# Mutating a minibinder against a nuclear transport factor 2 family protein

The target was a nuclear transport factor 2 family protein from Sphingobacteriaceae.

Target sequence: MKSNREIIIAFNTAFDNSNSYDIAKFIADHFEWHLLGDSVIKGKENVLQFFADHPDMRVITVTKDHIIVDGDSASVAGEVQCTDKTGQIYDMYYCDVYELANGLITKMISYTVNKKK

Starting binder sequence: SKIEKEADKFEEFLKEVYKKKFGGDDDDEVLKLLVRVFKKQFKRVLRRDLKAQGLSDDEVDEEMLASLYNQFESVIKGHNKEELLKIAKQLE

The two are predicted to dock like this:
């Protein structure tokens, strides 16, 4: 049996690698991804479709500087560097906040802050 | 150290992936910059992830390594040389 901490670490590995097959194992059918200041993607199928529709979006590096788990809530914070199809780098600080139920992630709220040039 | 030893293996992996896609040898200027930049980032991520999990440098495991290998491999496979040069310069 995986703890919520182990679930969050494994999910982050799958998410950072855009591994839709593994991502699907960790999220509830009614999972919501809240990209604060941007959009909300509701439902497991819609989230998986998002990855299928954006194959050019890639994480280059991500650090997990803080991993906090308290019961069914969690957060992971660090730095992330992404690239798009053209090779443009997006360099950000991030904090993702999670809710879990019954060993599945039900919600992920993403806060991102672009680093200054 | 274990991280430096793993970084040396990672360097050889990067060279193999790049040359398989683009051909050439180790004197390729884009490859040399990519190796320098990506090797630095590889070590940075390992050190931070180990620290955040309360693990020593000797506790680098295969799952951590496989994830990093996959991420950097995907970048090389998804871009042409001009884009890779652009990426490397931005991360320098």
């Amino acid at each position: 049996m995986k703890s919520n901490r182990e679930i969050i670490i494994a999910f982050n590995t799958a998410f950072d690698n855009s591994n839709s097959y593994d991502i699907a194992k960790f999220i509830a059918d009614h999972f919501e991804w809240h990209l604060l200041g941007d959009s909300v993607i509701k439902g497991k199928e819609n989230v998986l479709q998002f990855f299928a529709d954006h194959p050019d979006m890639r994480v280059i590096t991500v650090t997990k500087d803080h991993i906090i788990v308290d019961g069914d809530s969690a957060s992971v914070a660090g730095e992330v560097q992404c690239t798009d199809k053209t090779g443009q780098i997006y360099d950000m600080y991030y904090c993702d906040v999670y809710e879990l139920a019954n060993g599945l992630i039900t919600k992920m709220i993403s806060y991102t802050v672009n680093k200054k040039k | 150290s274990k991280i430096e030893k793993e970084a040396d293996k990672f360097e050889e992996f990067l060279k193999e992936v790049y040359k398989k896609k683009f051909g050439g040898d180790d004197d390729d200027e884009v490859l040399k910059l990519l190796v320098r930049v990506f090797k630095k980032q590889f070590k940075r991520v390992l050190r931070r992830d180990l620290k955040a999990q309360g693990l020593s440098d000797d506790e680098v495991d295969e799952e951590m390594l496989a994830s990093l290998y996959n991420q950097f491999e995907s970048v090389i496979k998804g871009h042409n040389k001009e884009e890779l040069l652009k990426i490397a310069k931005q991360l320098e």

Every structure and binding outcome here came from computation, and nothing was measured experimentally.

## Round 1: D49N

D49N was predicted to bind more tightly than the starting design and became the running best. In binder helix 2, Asp49 had hydrogen-bonded to the backbone of target Lys64. Asn49 kept that bond and also rested against the lysine. A neutral amide, which can both donate and accept hydrogen bonds, probably suited this stretch of strand better than a carboxylate.

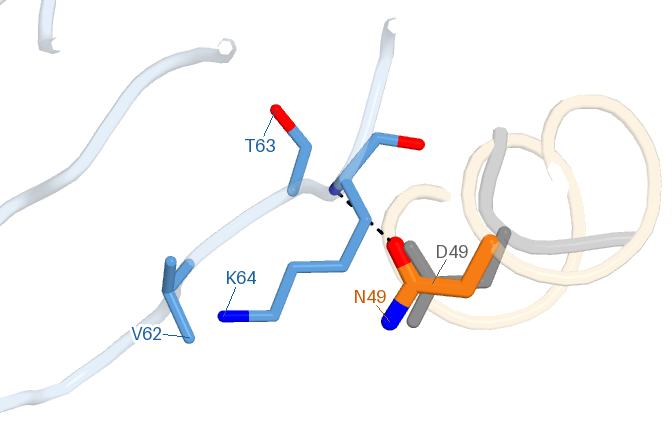
D49N beside target Val62, Thr63 and Lys64, with the old side chain in gray, the new one in orange and target residues in blue. Here and below, any dashes link polar atoms that lie close in one sampled model; the text follows the consensus of the predictions, so the two can differ.

## Round 2: A52Q/H79K

With A52Q/H79K the modelled interface deteriorated, and the pair was dropped. In helix 2, Gln52 added target Lys64 to alanine's contacts with Asp65 and Ile67. In a binder loop, Lys79 kept histidine's bond to the target's Asp84 backbone, added one to the Asp56 backbone, and leaned on Thr83 instead of Lys85.

Elsewhere, binder Ser74, Glu83 and Leu91 lost contacts with target Arg58, Thr86 and Ile60, respectively. These losses may have outweighed the local gains, though neither mutation could be singled out.

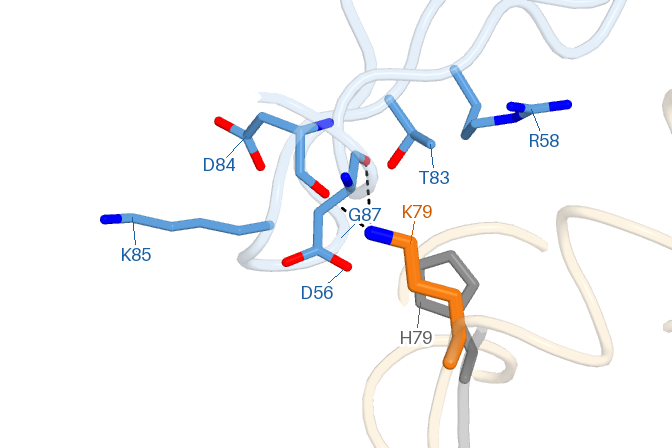
H79K with target Asp56, Thr83, Asp84 and Lys85.

## Round 3: A52G

A52G was predicted to boost binding and was carried forward. Ala52 had sat against target Asp65 and Ile67, whereas glycine only grazed that area. Binder Asn49 gained a hydrogen bond to the target's Val62 backbone, while binder Arg44 lost both its salt bridge to target Glu79 and its unfavorable proximity to Lys115. Glycine usually costs helix stability, but removing the methyl group may have let helix 2 settle better against the strand.

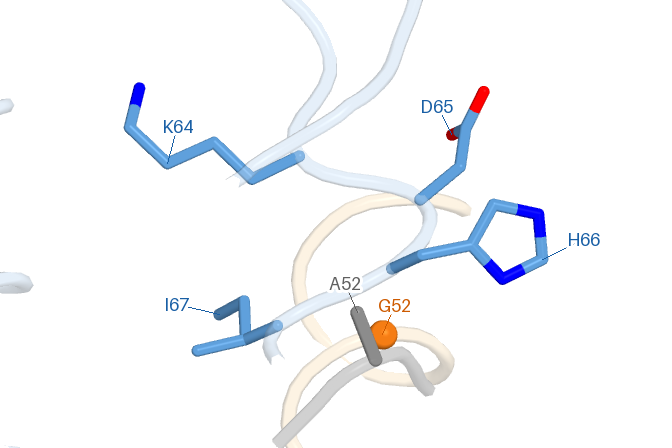
A52G near target Lys64, Asp65, His66 and Ile67.

## Round 4: G52Y/Q53N

G52Y/Q53N scored far below the running best and was discarded. Tyr52 lay against target Asp65, while Asn53 gave up glutamine's faint contacts with target Arg5, Ile9 and Ile67. Binder Asn49 lost its bond to target Val62. A bulky ring at 52 could have propped the helix away, although the second mutation left the cause uncertain.

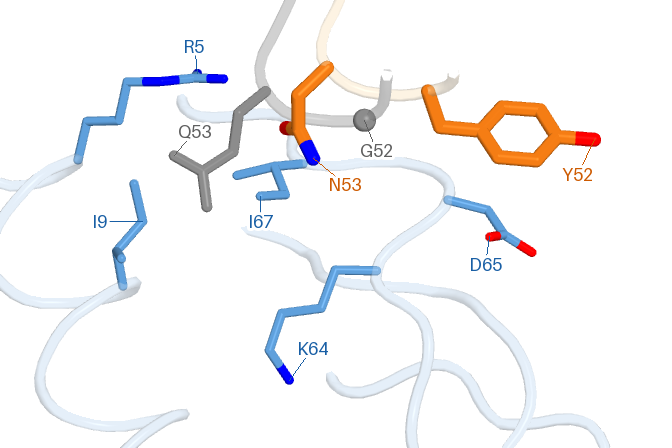
G52Y/Q53N with target Arg5, Ile9, Lys64, Asp65 and Ile67.

## Round 5: F72Y/I87E

F72Y/I87E was predicted to be severely damaging and was not kept. Phe72 in binder helix 3 had covered target Ile60 and Thr61, and Ile87 in helix 4 had fitted against target Thr83, Gly87 and Ile89. The mutant could not be placed reliably on the target, so its contacts were unknown. Burying a hydroxyl or a charge in this largely nonpolar patch would plausibly be costly, and either change could have been responsible.

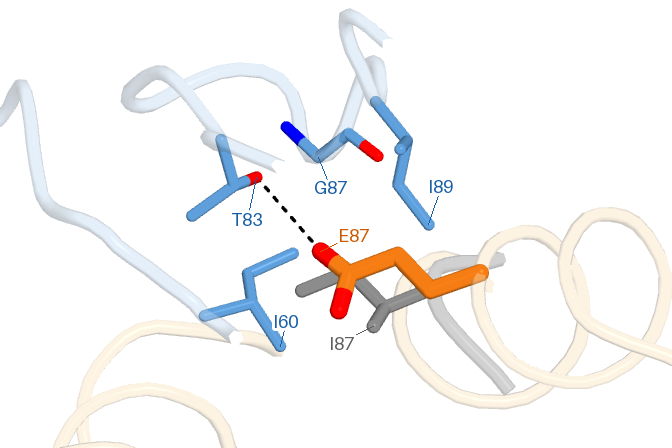
I87E with target Ile60, Thr83, Gly87 and Ile89.

## Round 6: K89E

K89E left predicted binding essentially unchanged, and Lys89 stayed. Neither lysine nor glutamate at this helix 4 position made lasting contact with the target, which probably explained why reversing the charge mattered so little.

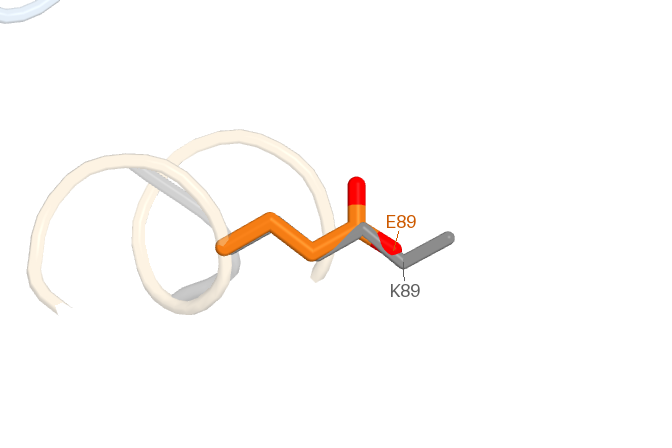
K89E, with no target residue near enough to be drawn.

## Round 7: V45S/N49L

The V45S/N49L design was predicted to bind more weakly and was set aside. In helix 2, Ser45 traded valine's packing on target Thr61 for a bond to the Val62 backbone. Leu49 touched target Lys64, but its hydrocarbon side chain could not replace asparagine's bonds to the Val62 and Lys64 backbone. New interactions elsewhere, including a bond from binder Gln71 to the target's Ile60 backbone, apparently did not compensate.

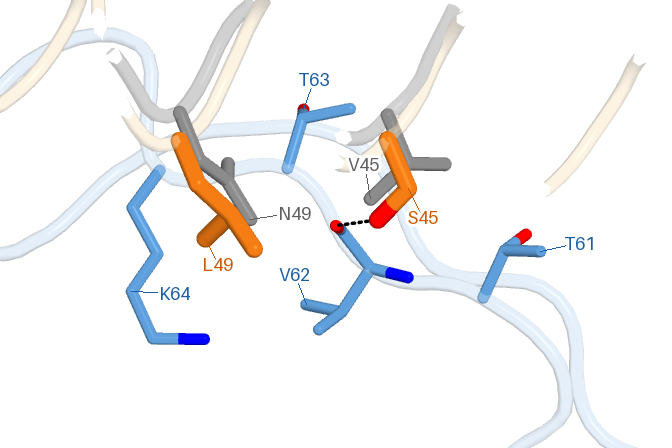
V45S/N49L along target Thr61, Val62, Thr63 and Lys64.

## Round 8: R48Y

R48Y was predicted to diminish binding sharply, so Arg48 was retained. From helix 2, the arginine had lain across target Thr63 and formed salt bridges with Asp65 and Glu79. With tyrosine, no trustworthy binding arrangement emerged. A rigid, neutral ring presumably could not stand in for a long, positive side chain between these acids.

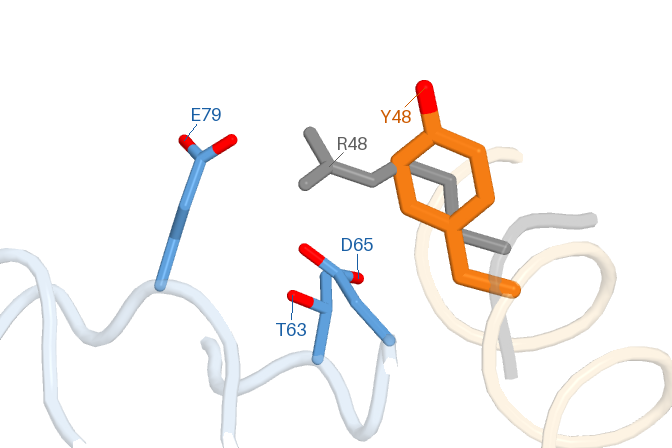
R48Y with target Thr63, Asp65 and Glu79.

## Round 9: N49E

The modelled interface deteriorated greatly with N49E, which was dropped. Glu49 formed a salt bridge with target Lys64 but gave up asparagine's bonds to the Val62 and Lys64 backbone. Binder Leu91 also slipped off target Ile89. Together with round 1, this suggested that hydrogen bonding to the strand mattered more here than pairing with the lysine's charge.

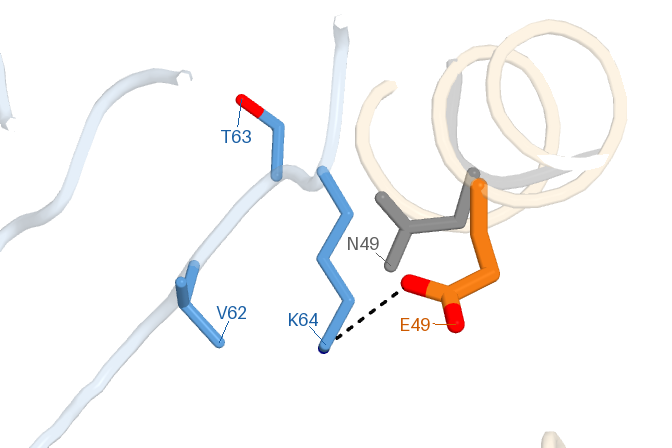
N49E beside target Val62, Thr63 and Lys64.

## Round 10: Q90F

Q90F scored below the running best and was not adopted. Gln90 in helix 4 had hydrogen-bonded to target Gln88 and to the backbone of Gly87 and Ile89. Phenylalanine kept the packing on Ile89 and reached target Asp91 and Lys117, but made none of those bonds.

Binder Gln41 and Arg44 gained contacts, while binder Asn49, Phe72 and His79 lost theirs with target Val62, Ile60 and Asp84, respectively. The amide seemed to position the binder in a way the ring could not.

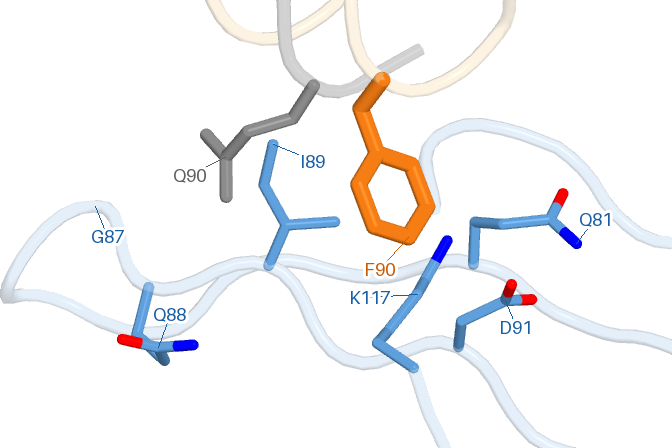
Q90F with target Gly87, Gln88, Ile89, Asp91 and Lys117.

## Round 11: L91I

L91I was predicted to be tolerated, with no real gain, so Leu91 remained. Near the end of helix 4, leucine had touched target Ile60 and Ile89, while isoleucine touched Ile60 and Gln81. Despite some shifts in polar contacts elsewhere, either hydrophobic shape appeared adequate for covering Ile60.

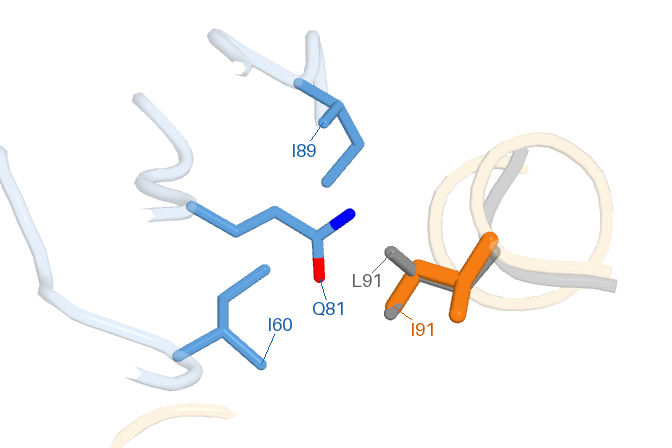
L91I among target Ile60, Gln81 and Ile89.

## Round 12: Q71N/E82K

Q71N/E82K was predicted to be advantageous, and both mutations entered the running best. Gln71 in helix 3 had only brushed the target. The shorter Asn71 hydrogen-bonded to target Asn17 and nestled against Val59, while binder Asn70 gave up its own bond to Asn17. Binder Arg44 and Ser74 gained bonds to target Thr61 and Arg58, respectively.

Position 82 in helix 4 had no stable target contact before or after. The contacts therefore pointed toward Asn71, but the charge reversal could also have contributed.

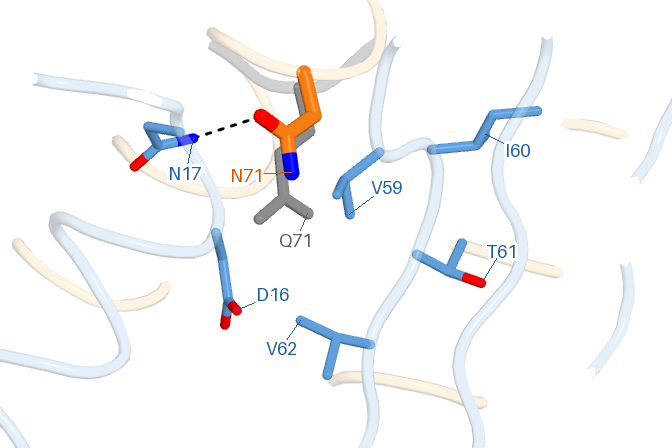
Q71N with target Asp16, Asn17, Val59 and Ile60.

## Round 13: I3V/E83Q

I3V/E83Q scored about level with the running best and was not carried forward. Position 3 in helix 1 stayed clear of the target. In helix 4, Gln83 kept glutamate's contact with target Thr86 and added a bond to the Lys85 backbone, without any evident benefit.

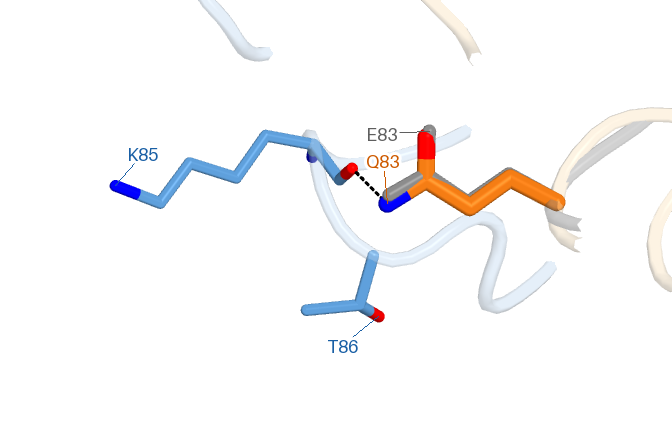
E83Q beside target Lys85 and Thr86.

## Round 14: R48S/G52A

R48S/G52A was predicted to diminish binding and was discarded. Ser48 still touched target Thr63 and hydrogen-bonded to Asp65, but arginine's salt bridges were gone. Ala52 met target Lys64 and Ile67 and bonded through its backbone to Arg5. Binder Asn49 lost its hold on target Val62 and Thr63, and binder Leu91 left Ile60. Given rounds 3 and 8, both mutations may have played a part.

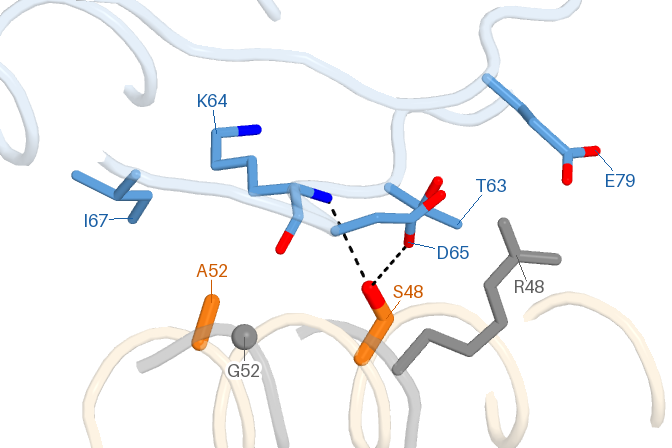
R48S/G52A with target Thr63, Lys64, Asp65, Ile67 and Glu79.

## Round 15: N49H/I87L

N49H/I87L was predicted to bind much more weakly, and the running best stood. His49 made no persistent contact where asparagine had engaged target Val62, Thr63 and Lys64. Leu87 kept isoleucine's target partners, Thr83, Gly87 and Ile89. Binder Asn71 and Leu91 lost contacts with target Asn17 and Ile60, respectively. Histidine looked the likelier cause, although neither mutation was tested alone.

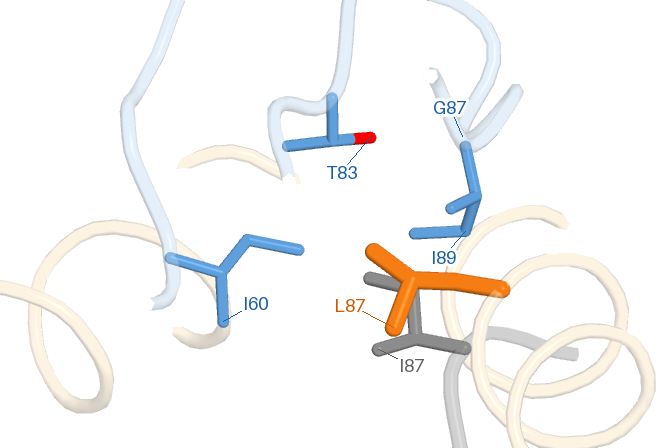
I87L with target Ile60, Thr83, Gly87 and Ile89.

## Round 16: Q41Y/N71T

The modelled interface deteriorated with Q41Y/N71T, and neither mutation was kept. In helix 2, Tyr41 pressed against target Thr61, which glutamine had only skimmed. Thr71 bonded to the target's Ile60 backbone instead of engaging Asn17 and Val59, and binder Asn70 resumed its bond to Asn17. Binder Arg44 and Asn49 lost their bonds to target Thr61 and Val62, so the pair may have disturbed how helix 2 met the strand.

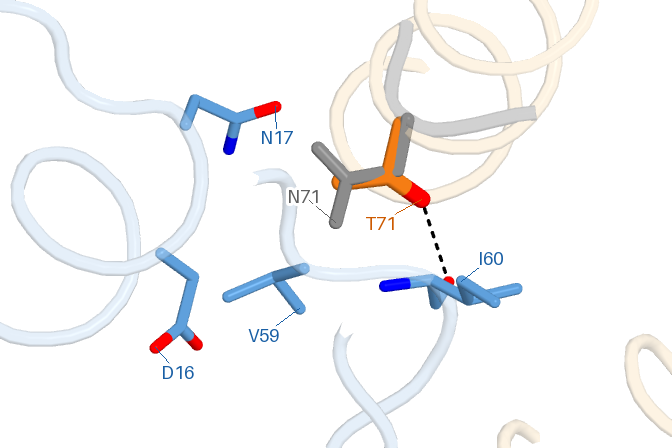
N71T with target Asp16, Asn17, Val59 and Ile60.

## Round 17: S67A

S67A made little difference to predicted binding, and Ser67 stayed. In helix 3, serine had hydrogen-bonded to target Asn17, whereas alanine made only glancing contact with Thr13 and Asn17. Serine's bonding seemed dispensable, perhaps because binder Asn71 also held Asn17.

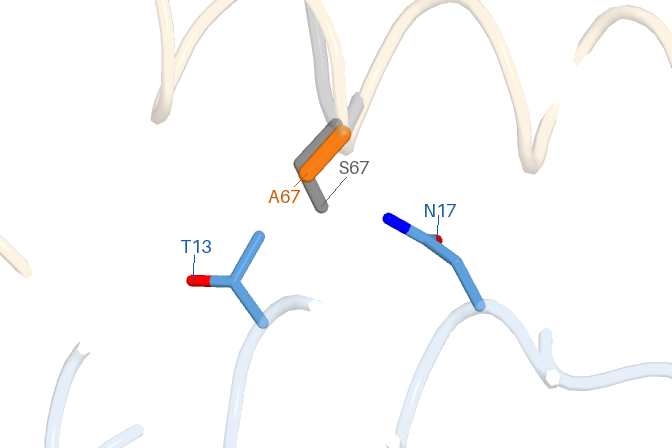
S67A near target Thr13 and Asn17.

## The final design

The best design overall came from round 12 and carried D49N/A52G/Q71N/E82K. It was predicted to bind far more tightly than the starting design, and its interface was modelled with confidence.

Final binder sequence: SKIEKEADKFEEFLKEVYKKKFGGDDDDEVLKLLVRVFKKQFKRVLRRNLKGQGLSDDEVDEEMLASLYNNFESVIKGHNKKELLKIAKQLE

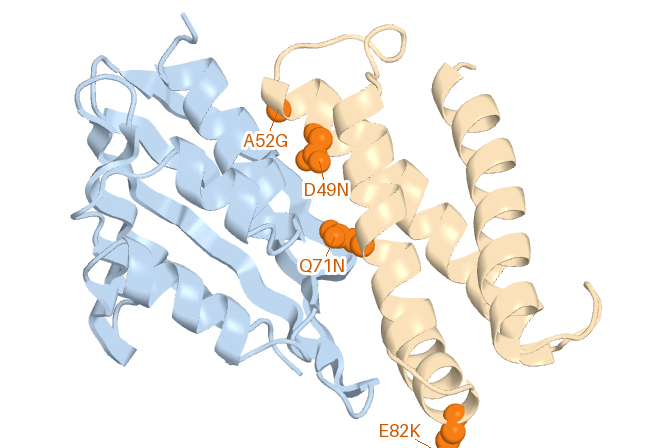
The whole final complex, with the target in pale blue, the binder in pale orange and side chains that differ from the start as orange spheres.

## What this target wanted from a binder

In binder helix 2, the predictions favored a long, positive Arg48 against target Asp65 and Glu79, and a compact, neutral Asn49 bonded to the target's Val62 and Lys64 backbone. Glycine was preferred at 52, apparently because it left room for a close approach.

In helices 3 and 4, the favored design covered the target's Ile60 and Ile89 patch with hydrophobic Phe72, Val75, Ile87 and Leu91, and isoleucine served about as well at 91. Amides flanked this patch: binder Gln90 bonded to target Gly87, Gln88 and Ile89, and binder Asn71, which arrived together with Lys82, reached target Asn17. Changes at binder positions 3, 67, 83 and 89 had little predicted effect.

The predictions most clearly disfavored an acid at binder position 49 and aromatic replacements for Arg48 or Gln90. Paired mutations also warned, less conclusively, against bulk at 52, leucine or histidine at 49, and added polarity at 72 or 87. A new contact was seldom enough to improve predicted binding when it came at the cost of hydrogen bonds to the target's backbone.